A minibinder against a PadR family transcriptional regulator

The starting design was a helical minibinder of 93 residues that lay against a largely helical face of its target, a DNA-binding transcriptional regulator of the PadR family. All structures here were computed, so every effect on binding is a prediction rather than a measurement.

Target sequence: MEDKILRKLFLGFIQIHVLHHAMEEPIYGSWMLEELRHHGYELSPGSLYPLLHNMENSGLLIKEEKLVGGKIRKYYSATERGAEVLQEARAKAYELFKEIKAP

Starting binder: GNEELKAEIERLAKRLRRILREVRRKRRKLRENPEIRREVRRRLVYLRIKVNLLFIIFGPYGPEPGQSEALWEGIEEARRVARRIEELLRELD

Predicted structure:
Amino acid sequence: MEDKILRKLFLGFIQIHVLHHAMEEPIYGSWMLEELRHHGYELSPGSLYPLLHNMENSGLLIKEEKLVGGKIRKYYSATERGAEVLQEARAKAYELFKEIKAP
Amino acid sequence: GNEELKAEIERLAKRLRRILREVRRKRRKLRENPEIRREVRRRLVYLRIKVNLLFIIFGPYGPEPGQSEALWEGIEEARRVARRIEELLRELD
């Protein structure tokens, strides 16, 4: 039970990582996997790609396909709604940061 | 305000540094005792949550206009130490 709750929380953190980066410049899957690893997340492509797709379906990201080296690469940018969600998430994160007491 | 946030970040970094010293000093004991490693990880859970909240609040791209460099340095220190602890614990698994 505890592990399941923590997994859901960290998946939420991952989505905000994506929004932060997609606000600054278009991102793509393999780049995001490496960036997440740098922040201590070991996420498989099988987990990340459905997450990006779901964020697009929710209106938080917009996808653009580009030809790169003869292959189609999917780039994601944050939408205006994604930016609004990010701002709301930042405010709530600030409140929570102050309230959590580490044992 | 900004002074309270700086103090919270300093406390977070201090606690993380204490755990890092503990992991370094007790490396053999931690390697030999999975239960003790799990307890260290349990103690880290809330600290890792706080480090991730800092990422949400501030993002990856450095100080925004109006944010002090000292505040950002504290954030980066907490992030670096948390990463190092996780790396060391992974090496022991």

The binder's third helix supplied most of the interface. Its Leu53 and Ile56 rested on a hydrophobic patch around target Phe13 and Ala93, while its Lys50 hydrogen bonded to the backbone of target Phe97 and Ile100. The first helix helped cover target Phe97, and a loop reached target His20 and His21. Each mutant was made from the best binder so far, the incumbent, and compared with it.

Once Leu5 to His and Arg48 to Tyr were introduced, the design became a weaker binder in the prediction. Tyr48 reached target Met1 and Phe10, but His5 kept only target Tyr94, giving up Phe97. A polar ring may have covered this aromatic pair less well, although the two replacements were not separated.

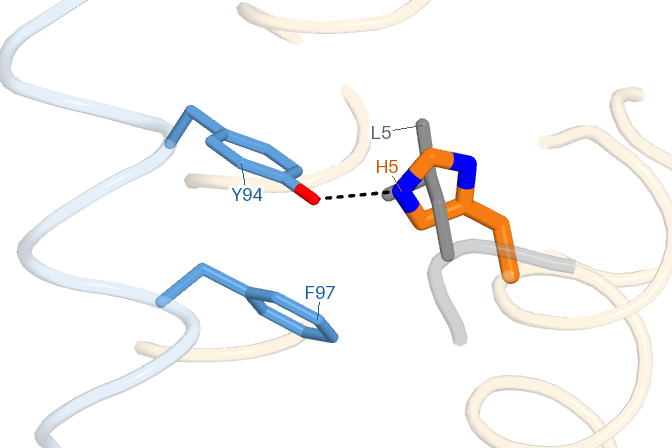
Leu5 to His beside target Tyr94 and Phe97, with the old side chain gray, the new one orange and target residues blue. Here and below, any dashes link polar atoms that lie close in one sampled model; a bond that most other predictions lack is treated as absent in the text.

Where Tyr46 to His and Lys50 to Phe were made, predicted affinity fell steeply. Tyr46 had lain along the target's tail at Ile100, Ala102 and Pro103. The mutant could not be placed reliably, but phenylalanine cannot donate lysine's hydrogen bonds, and histidine offers less packing surface than tyrosine.

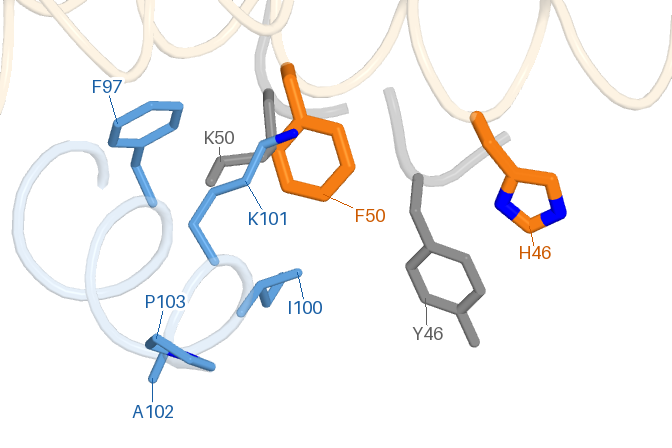
Lys50 to Phe and Tyr46 to His near target Phe97 and Ile100 through Pro103.

The modelled interaction of the mutant with Phe55 to Arg and Ile56 to Ala kept roughly the incumbent's strength. Arg55 only grazed the target histidines that phenylalanine had covered. Ala56 lost target Phe13, Ala89 and Ala93 but retained Ile16 and a backbone hydrogen bond to His20. The contacts did not explain this tolerance, and the starting design stayed.

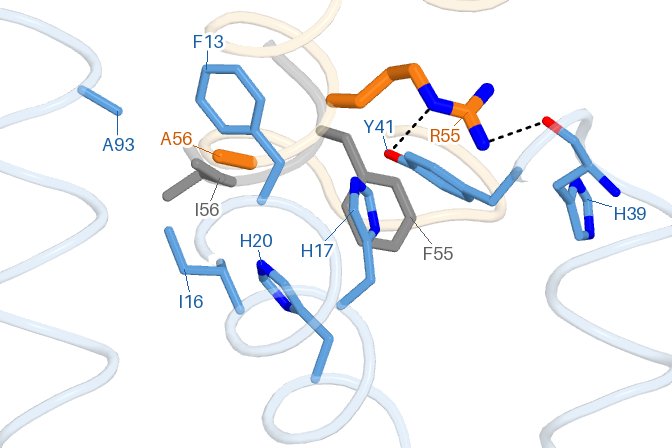
Ile56 to Ala and Phe55 to Arg among target Phe13, Ile16, His17, His20 and His39.

In terms of predicted binding, Lys50 to Arg, Leu53 to Gln and Leu54 to Tyr made the binder far inferior to the incumbent. No dependable complex emerged. Leu53 had nestled among target Phe13, Ala93, Leu96 and Phe97, probably a poor setting for a polar amide, though any of the three replacements could have contributed.

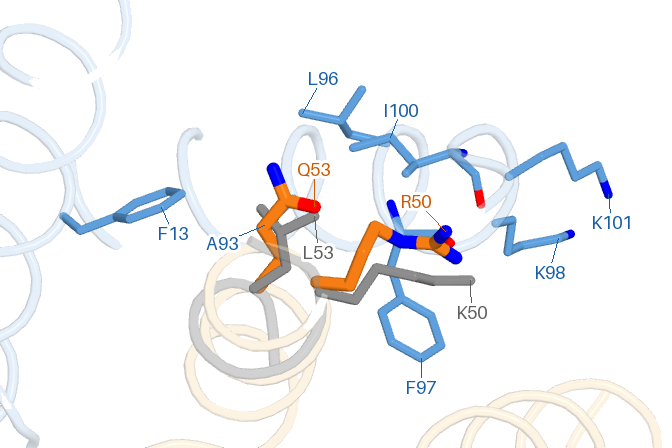
Leu53 to Gln and Lys50 to Arg, superimposed on the earlier pose, near target Phe13, Phe97 and Ile100.

In the mutant with Leu47 to Phe and Ile57 to Val, computed recognition of the target improved. Phe47 gave up leucine's contact with target Ala102, while Val57 kept isoleucine's partners, target Arg90, Ala93 and Tyr94. Binder Tyr46 gained target Lys101, but the first helix lost contacts, leaving the cause unclear. This mutant became the incumbent.

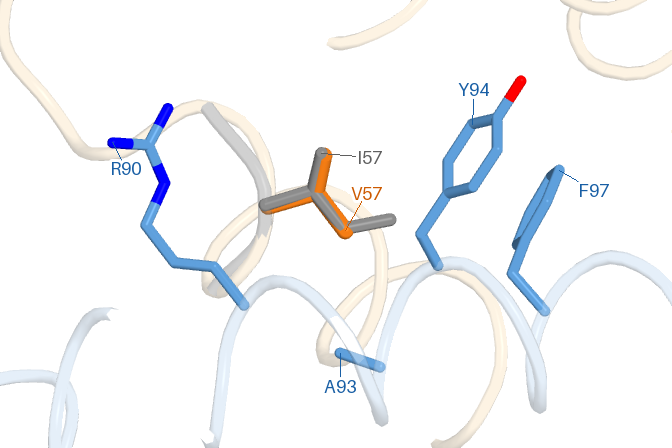
Ile57 to Val beside target Arg90, Ala93, Tyr94 and Phe97.

Once Leu54 to Tyr and Val57 to Ile were introduced, the binder was predicted to be much weaker. Its position on the target became uncertain. Isoleucine had been accommodated at 57 originally, so suspicion fell on tyrosine, perhaps too bulky for the place where Leu54 met target Phe97.

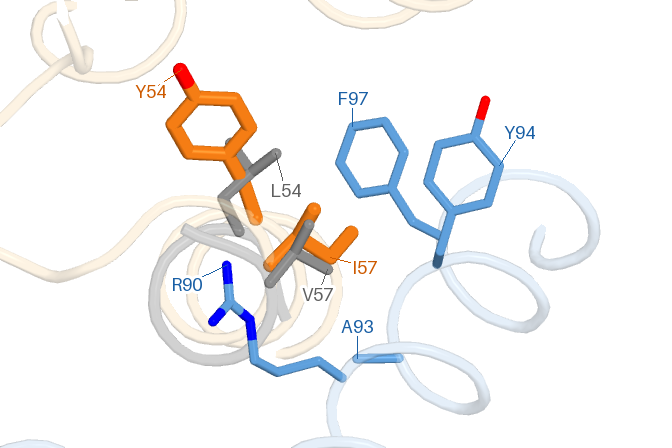
Val57 to Ile and Leu54 to Tyr near target Ala93, Tyr94 and Phe97.

Where Leu5 to Phe and Val57 to Ile were made, predicted affinity was about preserved. Phe5 covered target Tyr94 and Phe97 as leucine had, and Ile57 kept valine's partners. Binder Glu64 lost its salt bridge to target Arg90 without evident cost. The incumbent was retained.

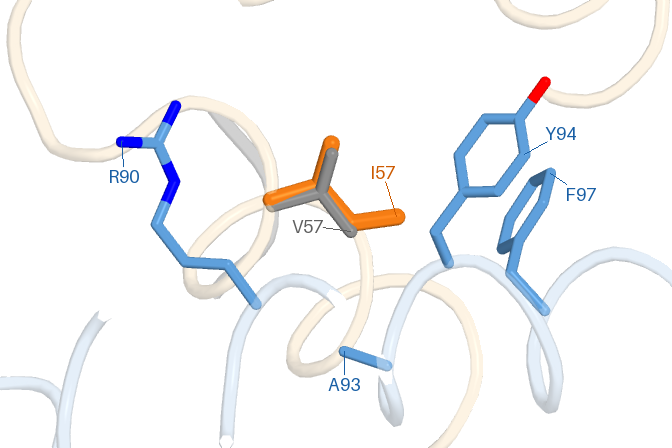
Val57 to Ile facing target Arg90, Ala93 and Tyr94.

The computed interaction of the mutant with Leu5 to Phe and Leu54 to Val stayed near the incumbent's strength. Both positions still touched target Phe97, suggesting that a smaller aliphatic group could serve at 54. The pair was not adopted.

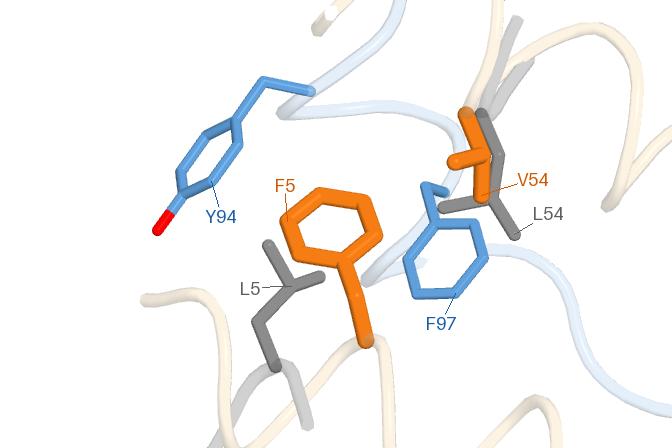
Leu5 to Phe and Leu54 to Val beside target Tyr94 and Phe97.

For binding the target, Leu5 to Phe, Arg43 to Tyr and Val57 to Ile were predicted to make the binder superior to the incumbent. Arg43 had made no lasting contact, whereas Tyr43 lay against target Ala102 and Pro103. The other two replacements had been neutral together, which pointed to the tyrosine, plausibly because aromatic rings stack well on proline. All three were carried forward.

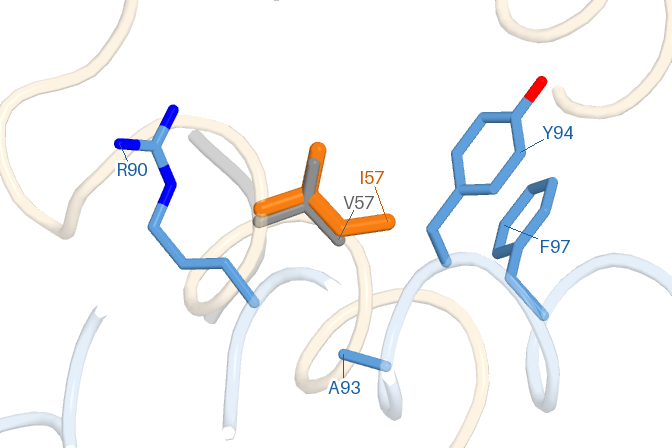
Val57 to Ile with target Arg90, Ala93, Tyr94 and Phe97.

In the mutant with Ile49 to Pro and Lys50 to Asn, modelled recognition was far poorer. Ile49 had touched target Leu9 and Phe10, and Lys50 had bonded to the backbone of target Phe97. No trustworthy arrangement remained. Proline probably disturbed the helix, and asparagine may have been too short to replace lysine.

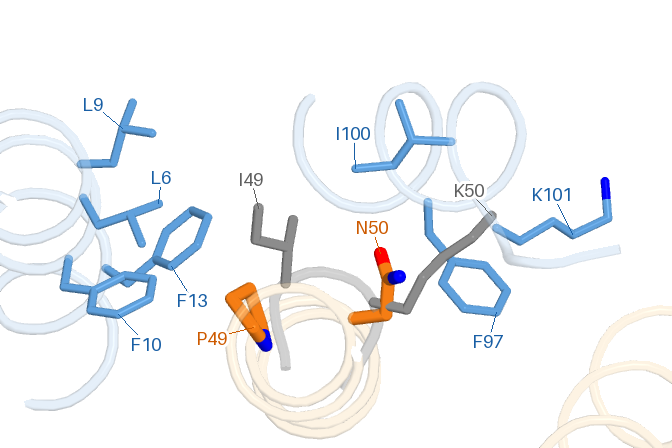
Ile49 to Pro and Lys50 to Asn near target Leu9, Phe10, Phe97 and Ile100.

Once Phe55 to His and Pro60 to Ile were introduced, the design became a tighter binder in the model. His55 kept target His39 but released His17, and Ile60 abandoned proline's contacts with target His20 and His21. Binder Tyr61 meanwhile exchanged target His21 for His17 and His20. This rearrangement of the loop may have supplied the gain, and both replacements entered the incumbent.

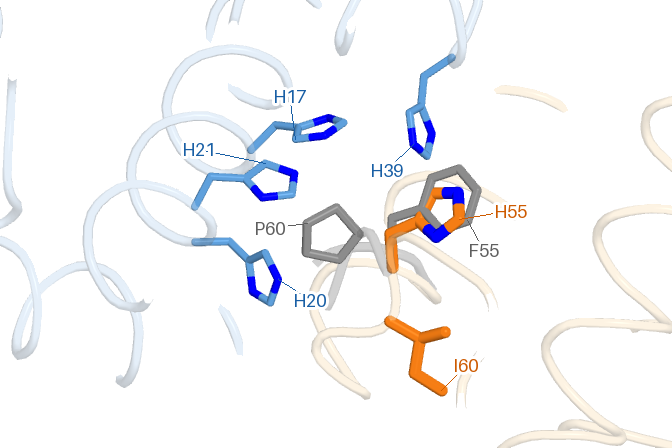
Phe55 to His and Pro60 to Ile among target His17, His20, His21 and His39.

Where His55 to Ser and Gly59 to Asn were made, computed affinity dropped sharply. Asn59 formed new hydrogen bonds to target His20 and Arg90, but Ser55 lost target His39 and binder Ile56 lost target Ala89. The added bonds apparently could not repay the lost packing, or perhaps the loop needed glycine's flexibility.

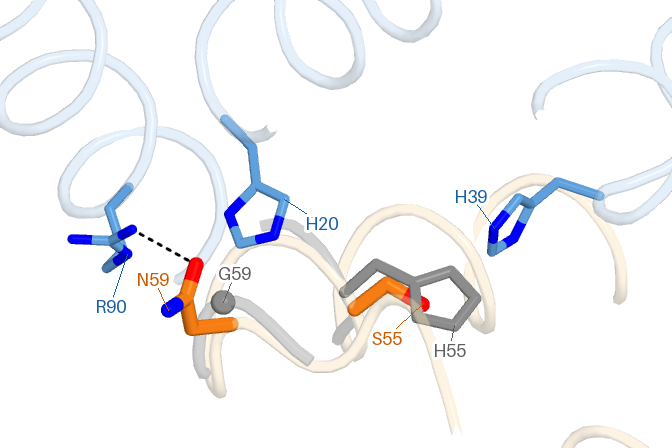
Gly59 to Asn and His55 to Ser near target His20, His39 and Arg90.

The predicted interaction of the mutant with Phe5 to Arg, Tyr46 to Gln and Leu53 to Gln lost much of the incumbent's strength. The old side chains had covered the target's aromatic pair, tail and central patch, respectively. Making all three more polar presumably removed too much hydrophobic contact, although there was no reliable complex to inspect.

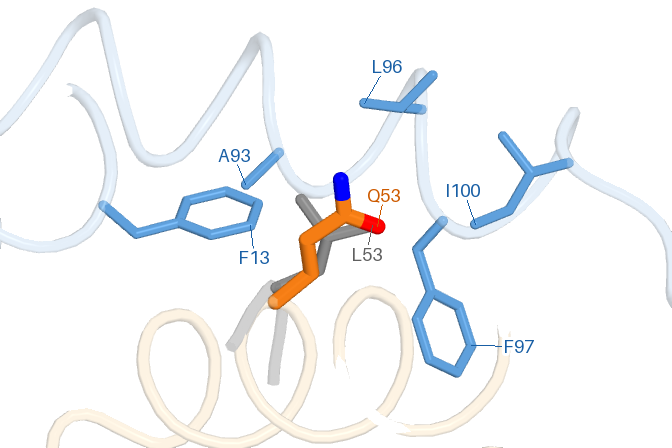
Leu53 to Gln, superimposed on the earlier pose, among target Phe13, Ala93, Leu96 and Phe97.

In terms of modelled binding, Arg48 to Phe and Ile57 to Trp left the binder far inferior to the incumbent. Phe48 touched target Phe10 as arginine had. Trp57 kept target Arg90 and Tyr94 but lost Ala93 and Phe97, suggesting that the indole was too large to settle where isoleucine had.

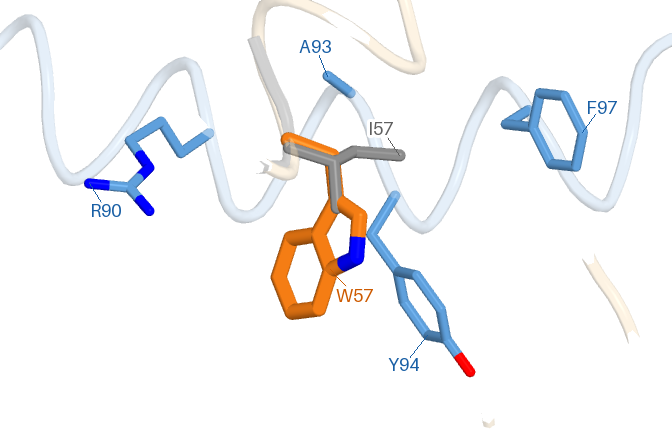
Ile57 to Trp beside target Arg90, Ala93, Tyr94 and Phe97.

In the mutant with Leu53 to Val and Tyr61 to Ser, predicted recognition was much poorer. Val53 kept leucine's neighbors, but Ser61 merely brushed the surface, whereas tyrosine had lain against target His17, His20 and His39. Losing the ring was the visible change, though valine may also have filled its site less well.

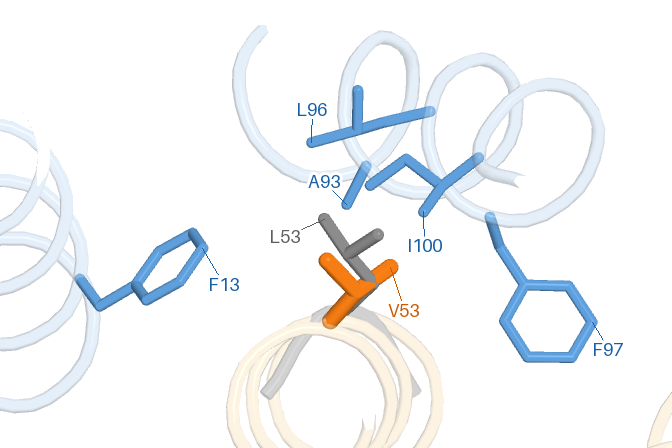
Leu53 to Val among target Phe13, Ala93, Leu96 and Phe97.

Once Arg48 to Trp and Leu53 to Val were introduced, computed binding became far weaker. Both positions kept their partners, and only binder Ile56 lost target Ala89, so the contacts explained little. Valine, shorter than leucine and less favorable in a helix, was shared with the preceding mutant but never tested alone.

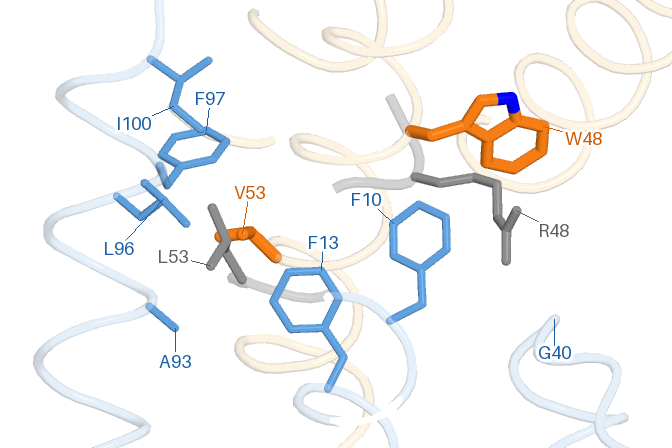
Leu53 to Val and Arg48 to Trp near target Phe10, Phe13, Leu96 and Phe97.

Where Leu54 to Lys and Tyr61 to Phe were made, expected affinity plunged. Lys54 still touched target Phe97 but brought a charge to a hydrophobic site. Phe61 had no lasting contact with the target histidines, hinting that tyrosine's hydroxyl helped seat the ring. Either change could have been responsible.

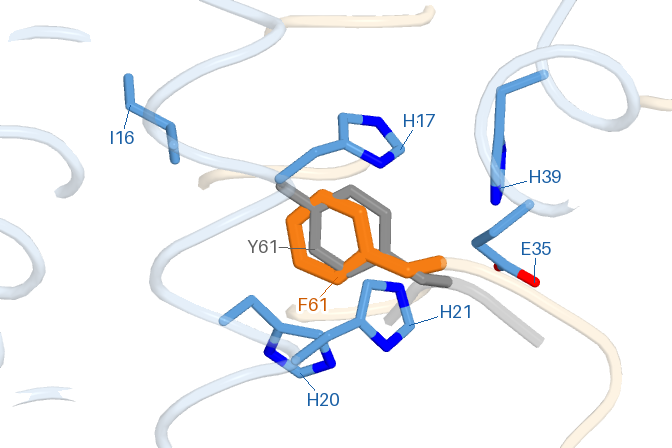
Tyr61 to Phe near target His17, His20, Glu35 and His39.

The modelled interaction of the mutant with Phe5 to Tyr, Glu8 to Asp and Leu54 to Ile lost strength against the incumbent. All three positions still met target Phe97, but Tyr5 lost target Tyr94, and a backbone hydrogen bond between binder Tyr61 and target His39 disappeared. New contacts from binder Asn52 and Ile56 apparently did not compensate.

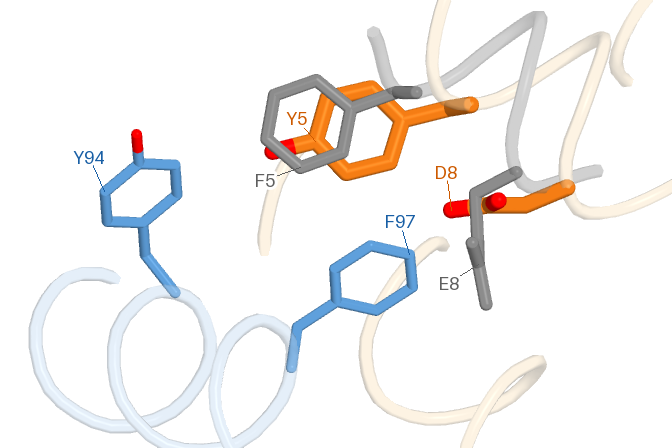
Phe5 to Tyr and Glu8 to Asp beside target Tyr94 and Phe97.

The best design overall carried Leu5 to Phe, Arg43 to Tyr, Leu47 to Phe, Phe55 to His and Pro60 to Ile, with Ile57 restored. Its interface was modelled with confidence, and it was predicted to bind far better than the start.

Final binder: GNEEFKAEIERLAKRLRRILREVRRKRRKLRENPEIRREVRRYLVYFRIKVNLLHIIFGIYGPEPGQSEALWEGIEEARRVARRIEELLRELD

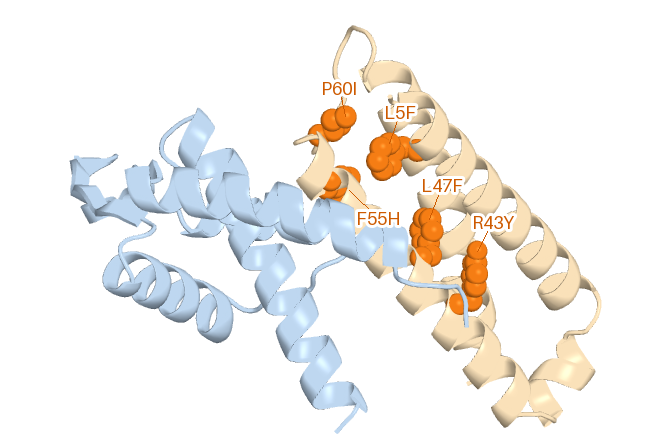
The final complex, with the target pale blue, the binder pale orange and side chains that differ from the start as orange spheres.

The predictions favored a binder helix presenting aliphatic side chains at 49, 53, 54 and 57 to the hydrophobic surface around target Phe13 and Phe97, with leucine at 53 and with Lys50 reaching the target backbone. Around that center, they favored binder Tyr43 and Tyr46 on the target's tail, leucine or phenylalanine at 5 over target Tyr94 and Phe97, and binder Tyr61 among the target histidines, accompanied by binder His55 and Ile60. Valine was tolerated at 54 and 57, as was alanine at 56 alongside arginine at 55. The changes to avoid, all inferred from combined replacements, were polar or shorter residues at 53, tyrosine or lysine at 54, tryptophan at 57, aromatic rings at 48, proline within the helix, and loss of the binder's Tyr46, Lys50, Gly59 or Tyr61.